The target was DNA protection during starvation protein 2 from Fusobacteriaceae, possibly a single domain of it. Its site was a patch of helices and an adjoining loop, where charged side chains lay beside a methionine and a tyrosine. All structures and all changes in binding came from computation, not measurement.

Target sequence: MKKKQEELIYQMNKFLANLHIFKTIVHNYHWNLKGEHFFTIHPMLDGVMSETDEHIDEVAERILMIGGRPFASLKVYLEHSMLQEIESKPYTGIEAVKGILENFKLLLDEMNVALKMAGDLEDQETADLFTGIGAAYQKHIWMYTAWLTK

Starting binder, a 75-residue minibinder: QDEFDNYEFTIKPIAKKGKKYKLRLRTKDGYRSVVILADDKKGEFYYLRFGERKKIKKNSKVYKAVKETIKKLNQ

Predicted structure:
């Protein structure tokens, strides 16, 4: 029981690390976006950054509520992240959407680990949080995939 | 003997700097996702667990899988 709780907190902290690196990736695409679809994709990325900030706060605060201590340094976030940082350079709308789509898939897969752990612990409030994040990511994956389909 | 010898899992490369790699181990049962740090020059591979590096045994299933993943990246 106590060991399973520590594993859940650690998995949630790894997800928090992933969210911070994801935010940096989305900033890069947002700043460096060039070419066709600029007026559509540029403001869409503001929404992704805002949503990610909300999830960061919710995950960190839930960690505290269940007796953990959230990771809170850039060094620790980078060390634990499973996302690949990208170079600062110009990106097309297609490149940005493809890159963000792949990261949503990875984030969904990682949050599902935390969801399963929370369910095994009967921690319904933590499971509900990740269910909500998962639903948002599934909607994004559907929409980004549809946009990329020729 | 090693922590994941009785698991089915996948290994995905995340990042590379020279002969050093970061990889993701993901178990098929869905309960485990672990960062692996690999120094291929020294042949020393580690799980990152609770902020600490835990050595992966050279005779383990995971060590072999990481070695094969690195080999494919260099082809």
């Amino acid at each position: 029981m106590k060991k399973k709780q520590e594993e859940l907190i650690y998995q949630m902290n790894k997800f928090l690390a992933n969210l911070h690196i994801f935010k940096t990736i989305v900033h890069n695409y947002h700043w460096n976006l060039k070419g066709e679809h600029f007026f559509t994709i540029h403001p869409m990325l503001d929404g992704v950054m805002s949503e990610t900030d909300e999830h960061i706060d919710e995950v960190a605060e839930r960690i505290l509520m269940i007796g953990g201590r959230p990771f809170a340094s850039l060094k620790v976030y980078l060390e634990h992240s499973m996302l690949q940082e990208i170079e600062s350079k110009p990106y097309t709308g297609i490149e940005a959407v493809k890159g963000i789509l792949e990261n949503f898939k990875l984030l969904l897969d990682e949050m599902n680990v935390a969801l399963k752990m929370a369910g095994d612990l009967e921690d319904q409030e933590t499971a509900d949080l990740f269910t909500g994040i998962g639903a948002a990511y599934q909607k994004h994956i559907w929409m980004y995939t549809a946009w990329l389909t020729k | 003997q090693d922590e994941f010898d009785n698991y089915e899992f996948t290994i995905k490369p995340i990042a590379k700097k020279g002969k050093k790699y970061k990889l993701r181990l993901r178990t098929k049962d869905g309960y485990r996702s672990v960062v692996i740090l690999a120094d291929d020059k020294k042949g020393e591979f580690y799980y990152l667990r609770f902020g600490e590096r835990k050595k992966i045994k050279k005779n383990s299933k995971v060590y072999k899988a990481v070695k094969e993943t690195i080999k494919k990246l260099n082809q």

The binder met the site mainly with four strands. Its I14 and V35 lay against target M82, while its K22 hydrogen-bonded to the backbone of target L78, E79 and S81. Binder R24 and R26 paired with the acidic patch at target D109 and E110. Binder L48, R49 and F50 covered target E6, E7, Y10, E79 and H80. Each step was made from the best design so far, called the parent, and compared with it.

Step 1 combined I14->S and G30->Y. For this pair, predicted binding to the target was lower. Binder I14, in the first strand, had rested on target M82, and G30, in a loop, had only grazed target K116 and V113. The variant could not be placed reliably, so its contacts were unknown. Serine offers less nonpolar surface, and tyrosine adds bulk where glycine allowed a flexible backbone, but the effects could not be separated.

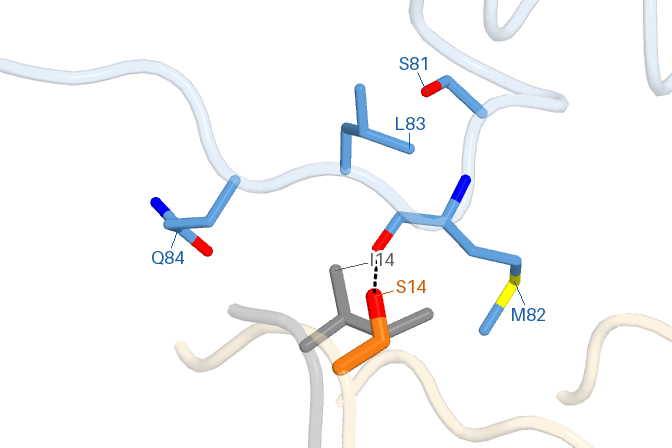
I14->S near target S81, M82, L83 and Q84, with the old side chain in gray, the new one in orange and target residues in blue. Each close-up shows one of several predicted models, with close polar atoms joined by dashes; the description keeps to bonds found in a majority of the models.

Step 2 was F50->L. All told, the variant was predicted to bind the target far more weakly. From its loop, binder F50 had lain across target E6, E7 and Y10, with its backbone hydrogen-bonded to Y10. With leucine, no dependable complex emerged. Leucine is hydrophobic too, so this stretch of helix probably needed the broad, flat face of the ring.

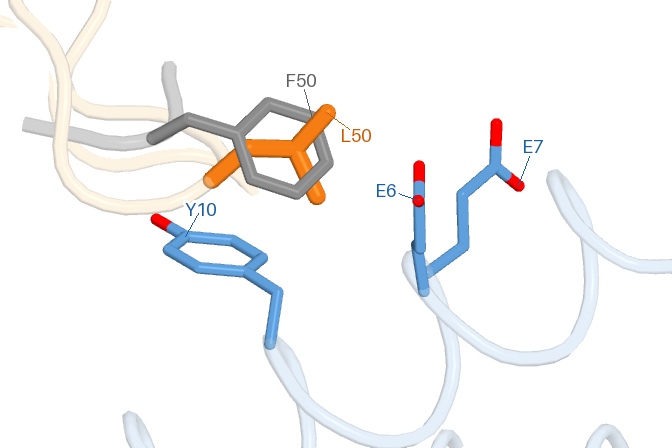
F50->L beside target E6, E7 and Y10.

Step 3 was V35->L. The variant was a stronger predicted binder than the parent. In the third strand, binder V35 had touched target M82 alone, whereas leucine reached H80 as well. The extra carbon seemed to fill nonpolar space between them, outweighing the loss of a hydrogen bond from binder R26 to the backbone of target D109. This design became the parent.

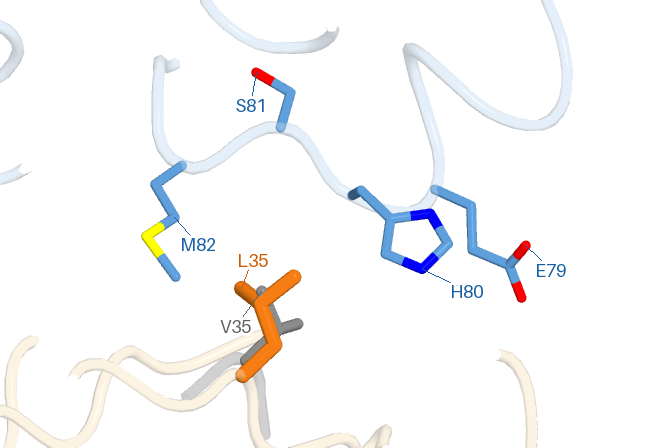
V35->L beside target E79, H80, S81 and M82.

Step 4 made I14->S by itself. In the modelled complex, this was a strongly affinity-reducing change. Binder I14 had been in contact with target M82, and the serine variant had no trustworthy placement. In this parent, a small polar side chain apparently could not stand in for isoleucine against the methionine.

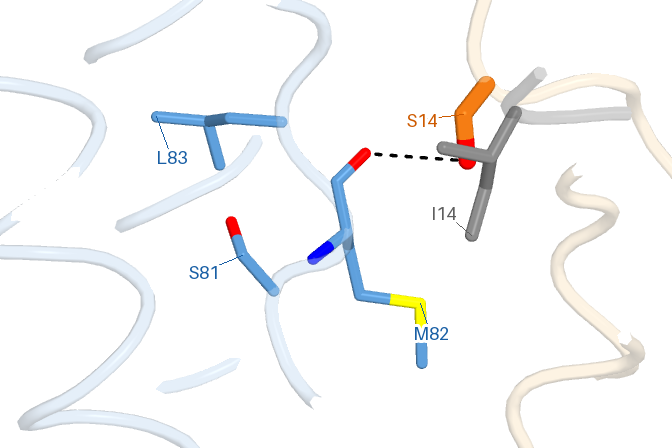
I14->S near target S81, M82 and L83.

Step 5 combined I14->S and R26->F. For this pair, computed binding was higher. In the second strand, binder R26 had touched target D109 and formed a salt bridge with it, whereas F26 spread over D109, E110 and V113. A ring can cover both a valine and the carbon stems of acidic side chains. Binder S14 kept the contact with target M82 and added a hydrogen bond to its backbone.

Nearby, binder K12 gained a salt bridge with target D109, A15 settled against target Q84, and the backbone of K16 hydrogen-bonded to Q84. Binder R24 lost its salt bridge with target E110. Since serine alone had hurt, its effect evidently depended on its surroundings, and the pair may have let the first strand sit closer. R26->F was never tried alone, so the gain belonged to the pair. Both swaps joined L35 in the new parent.

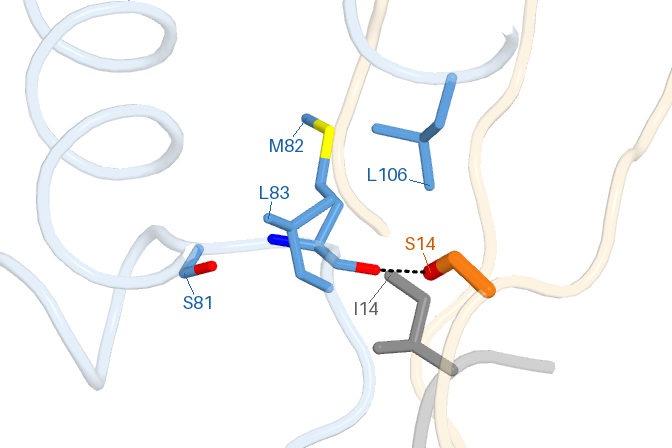
I14->S near target S81, M82, L83 and L106.

Step 6 was L35->R. All told, the variant was expected to bind much more weakly. Binder L35 had sat against target H80 and M82, and with arginine the binder found no reliable position. A long, charged side chain probably fitted poorly in a spot that had accepted valine and favored leucine.

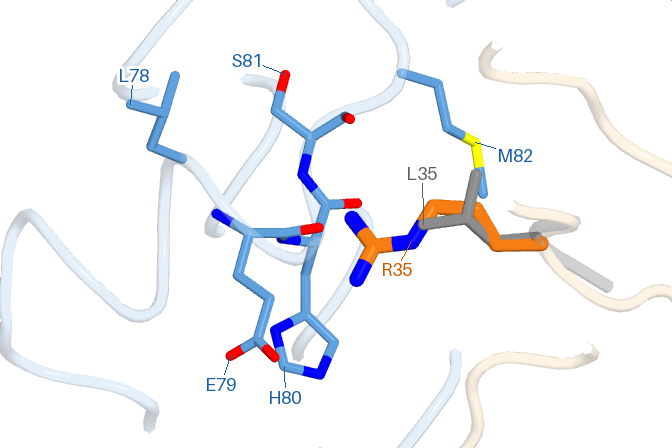
L35->R, laid onto the earlier design's pose, beside target L78, E79, H80, S81 and M82.

Step 7 combined R24->D and S33->F. The variant was a far weaker predicted binder than the parent. Binder R24, in the second strand, had lain along target M82 and L106 and paired with D109. Binder S33, in the third, had hydrogen-bonded to target E110, bonded through its backbone to target K14, and touched V113. The variant's placement was too uncertain to read. Aspartate would face a like charge and phenylalanine would crowd a small polar site, so either could have been responsible.

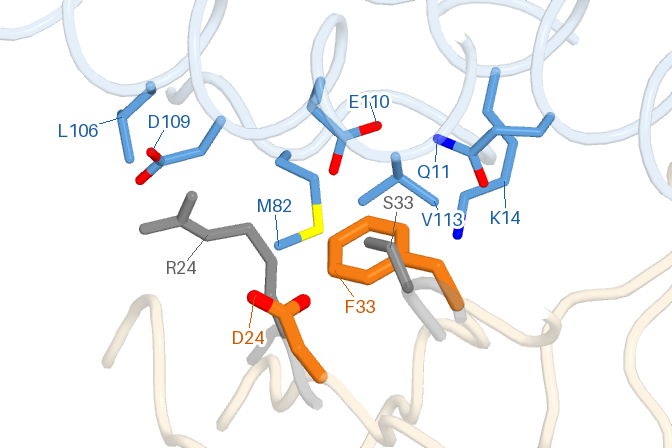
S33->F and R24->D among target Q11, K14, M82, L106, D109, E110 and V113.

Step 8 was V34->I. In the modelled complex, this was a sharply affinity-reducing change. Both residues, in the binder's third strand, merely brushed target K14, so the local contacts did not explain the drop. Elsewhere, binder F26 lost touch with target E110 and the backbone of binder D29 lost its hydrogen bond to target K116, although binder R24 regained its salt bridge with E110. The added bulk may have shifted the sheet.

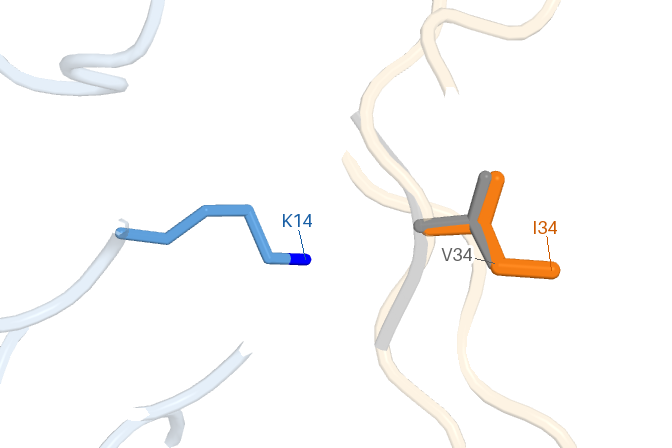
V34->I near target K14.

Step 9 combined R24->E and R49->F. For this pair, predicted binding was much lower. Binder R24 had formed a salt bridge with target D109, and R49, in the fourth strand, had formed another with target E7. No convincing complex was obtained. Both swaps took positive charge away from acidic partners, and glutamate added a likely repulsion, though neither swap was isolated.

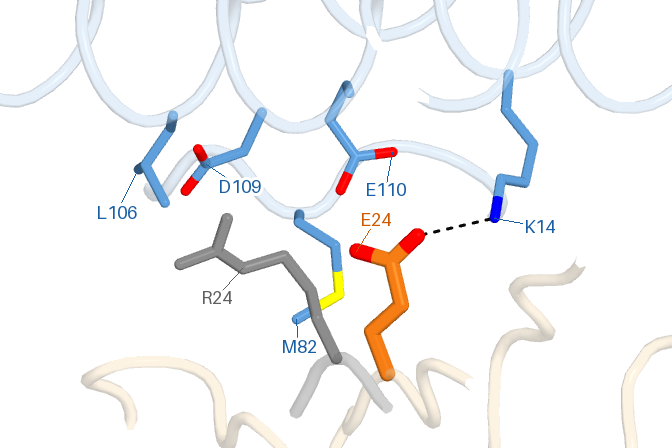
R24->E among target K14, M82, L106, D109 and E110.

Step 10 was R32->M. All told, the variant was computed to bind more weakly. Binder R32, in the third strand, had sat at the fringe of target E7 and V113. Methionine stayed just as peripheral while also skimming target M117. The backbone bond from binder D29 to target K116 disappeared, and the bridge from binder R24 to target E110 returned. The faint nonpolar contact seemingly did not repay the lost bond or the lost charge near E7.

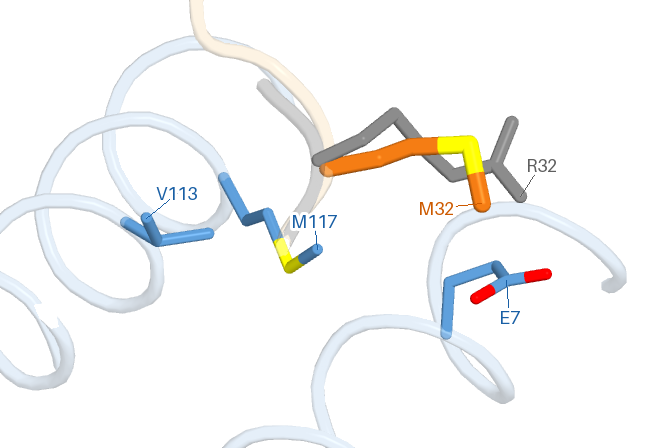
R32->M near target E7, V113 and M117.

Step 11 combined S33->M and L48->Y. The variant was a much weaker predicted binder than the parent. Binder S33 had hydrogen-bonded to target K14 and E110. Binder L48, in the fourth strand, had rested on target E79 and H80, with its backbone bonded to Y10. The variant could not be positioned with any certainty. Both swaps enlarged side chains already in contact with the target, so crowding at either site was plausible.

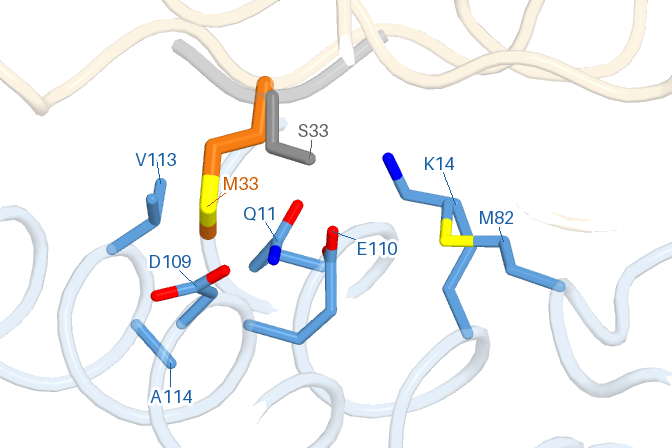
S33->M, laid onto the earlier design's pose, among target Q11, K14, M82, D109, E110, V113 and A114.

Step 12 was Y31->R. In the modelled complex, this was an affinity-reducing change. From its loop, binder Y31 had leaned on target K116 and D120. Arginine kept the D120 contact and formed a salt bridge there, but it also put a positive charge close to K116. Binder R24 again bridged to target E110. Repulsion and the loss of the ring against the lysine probably outweighed the new ion pairs.

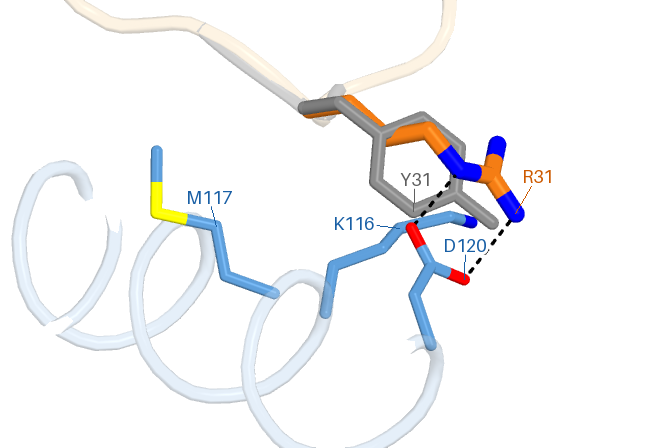
Y31->R beside target K116, M117 and D120.

Step 13 combined S33->R and L35->V. For this pair, expected binding was far lower. Binder S33 had fitted among target K14, E110 and V113, and L35 had spanned target H80 and M82. The model gave no dependable arrangement for the variant. Valine undid the favorable swap of step 3, while arginine, though complementary to E110, brought bulk and a like charge toward K14. Their shares of the loss were unknown.

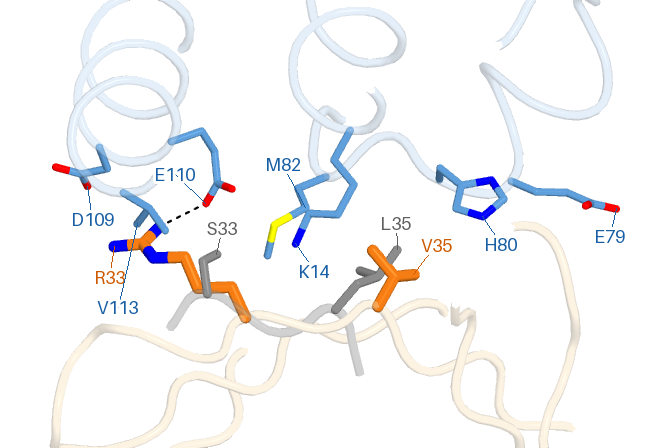
S33->R and L35->V among target K14, E79, H80, M82, D109, E110 and V113.

Step 14 combined R24->F and V34->A. All told, the variant was predicted to bind far more weakly. Binder R24 had offered a carbon stem to target M82 and L106 and a charged tip to D109, while V34 had hardly met target K14. The new contacts could not be established. Phenylalanine could supply only the nonpolar part of arginine's role, and alanine may have loosened the strand.

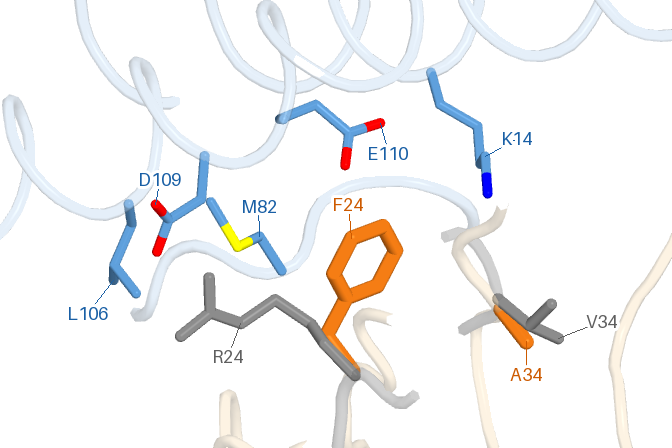
R24->F and V34->A near target K14, M82, L106, D109 and E110.

Step 15 was L48->M. The variant was a far weaker predicted binder than the parent. Binder M48 kept the backbone hydrogen bond to target Y10 but lost leucine's contacts with target E79 and H80. The backbone bond from binder K16 to target Q84 also vanished. Leucine's branched shape seemed to fill this spot in a way the slimmer, more flexible methionine did not.

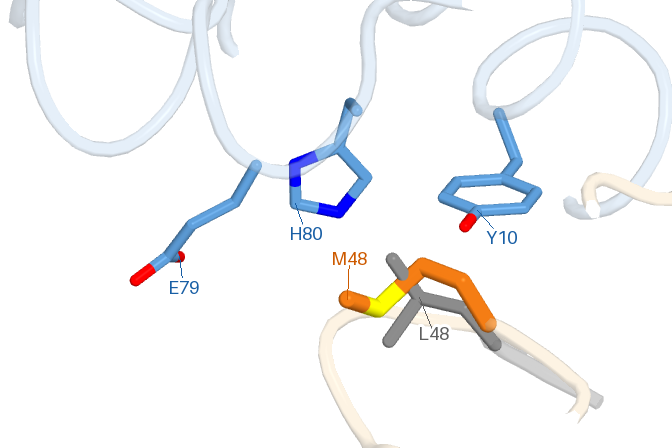
L48->M beside target Y10, E79 and H80.

Step 16 combined L48->F and R49->E. In the modelled complex, this was a strongly affinity-reducing change. Binder F48 still lay against target E79 and H80 but lost the backbone bond to Y10. Binder E49 gave up arginine's salt bridge with target E7 and only skirted Y10. Binder K16 lost its bond to target Q84, and binder K22 its bonds to the backbone of target L78 and E79. The larger ring, the reversed charge or both may have displaced the binder.

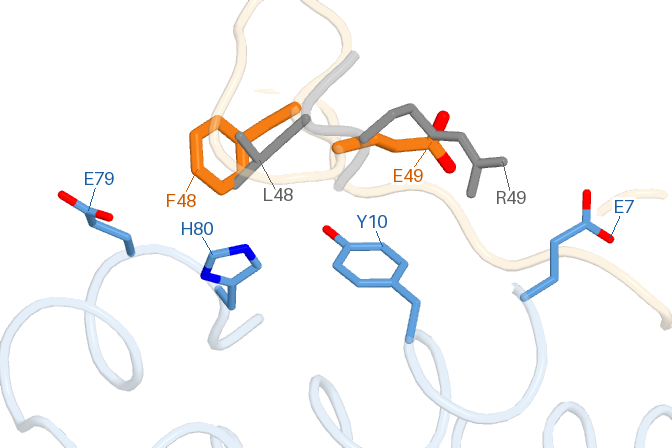
L48->F and R49->E beside target E7, Y10, E79 and H80.

The best design overall was that of step 5, carrying V35->L, I14->S and R26->F. Its predicted binding was far better than that of the start, and its interface was modelled with confidence.

Final binder: QDEFDNYEFTIKPSAKKGKKYKLRLFTKDGYRSVLILADDKKGEFYYLRFGERKKIKKNSKVYKAVKETIKKLNQ

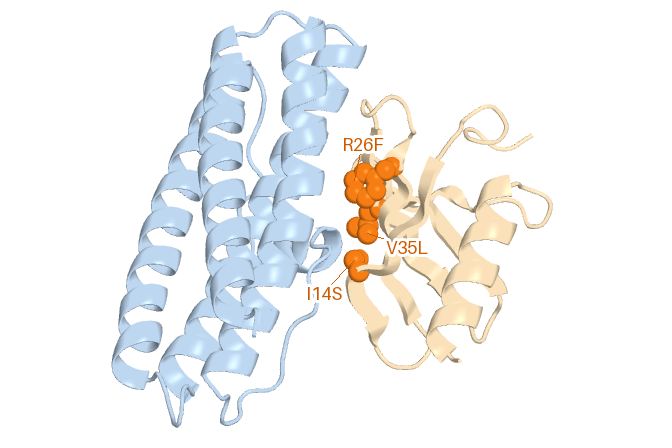
The whole final complex, with the target in pale blue, the binder in pale orange and the side chains that differ from the start as orange spheres.

For this target, the predictions favored closely fitted nonpolar side chains: leucine at binder position 35 against target H80 and M82, leucine at 48 against target E79 and H80, and phenylalanine at 50 over target E6, E7 and Y10. They preferred tyrosine to arginine at binder position 31, beside target K116 and D120. Phenylalanine at 26, over target D109, E110 and V113, was favored together with serine at 14, although that serine was unfavorable without it.

The best model also held positive charges at binder positions 12, 24 and 49, facing target D109 and E7, and a small hydrogen-bonding serine at 33. Binder K22 and the backbone of K16 secured the target from L78 to Q84. Every variant that replaced binder R24, R49 or S33 fared far worse, though each carried a second swap. The predictions argued against arginine at binder position 35, a positive charge next to target K116, and casual changes to binder R32 or V34, which mattered despite their faint contacts. Even conservative swaps could be costly, and an added salt bridge did not by itself improve predicted binding.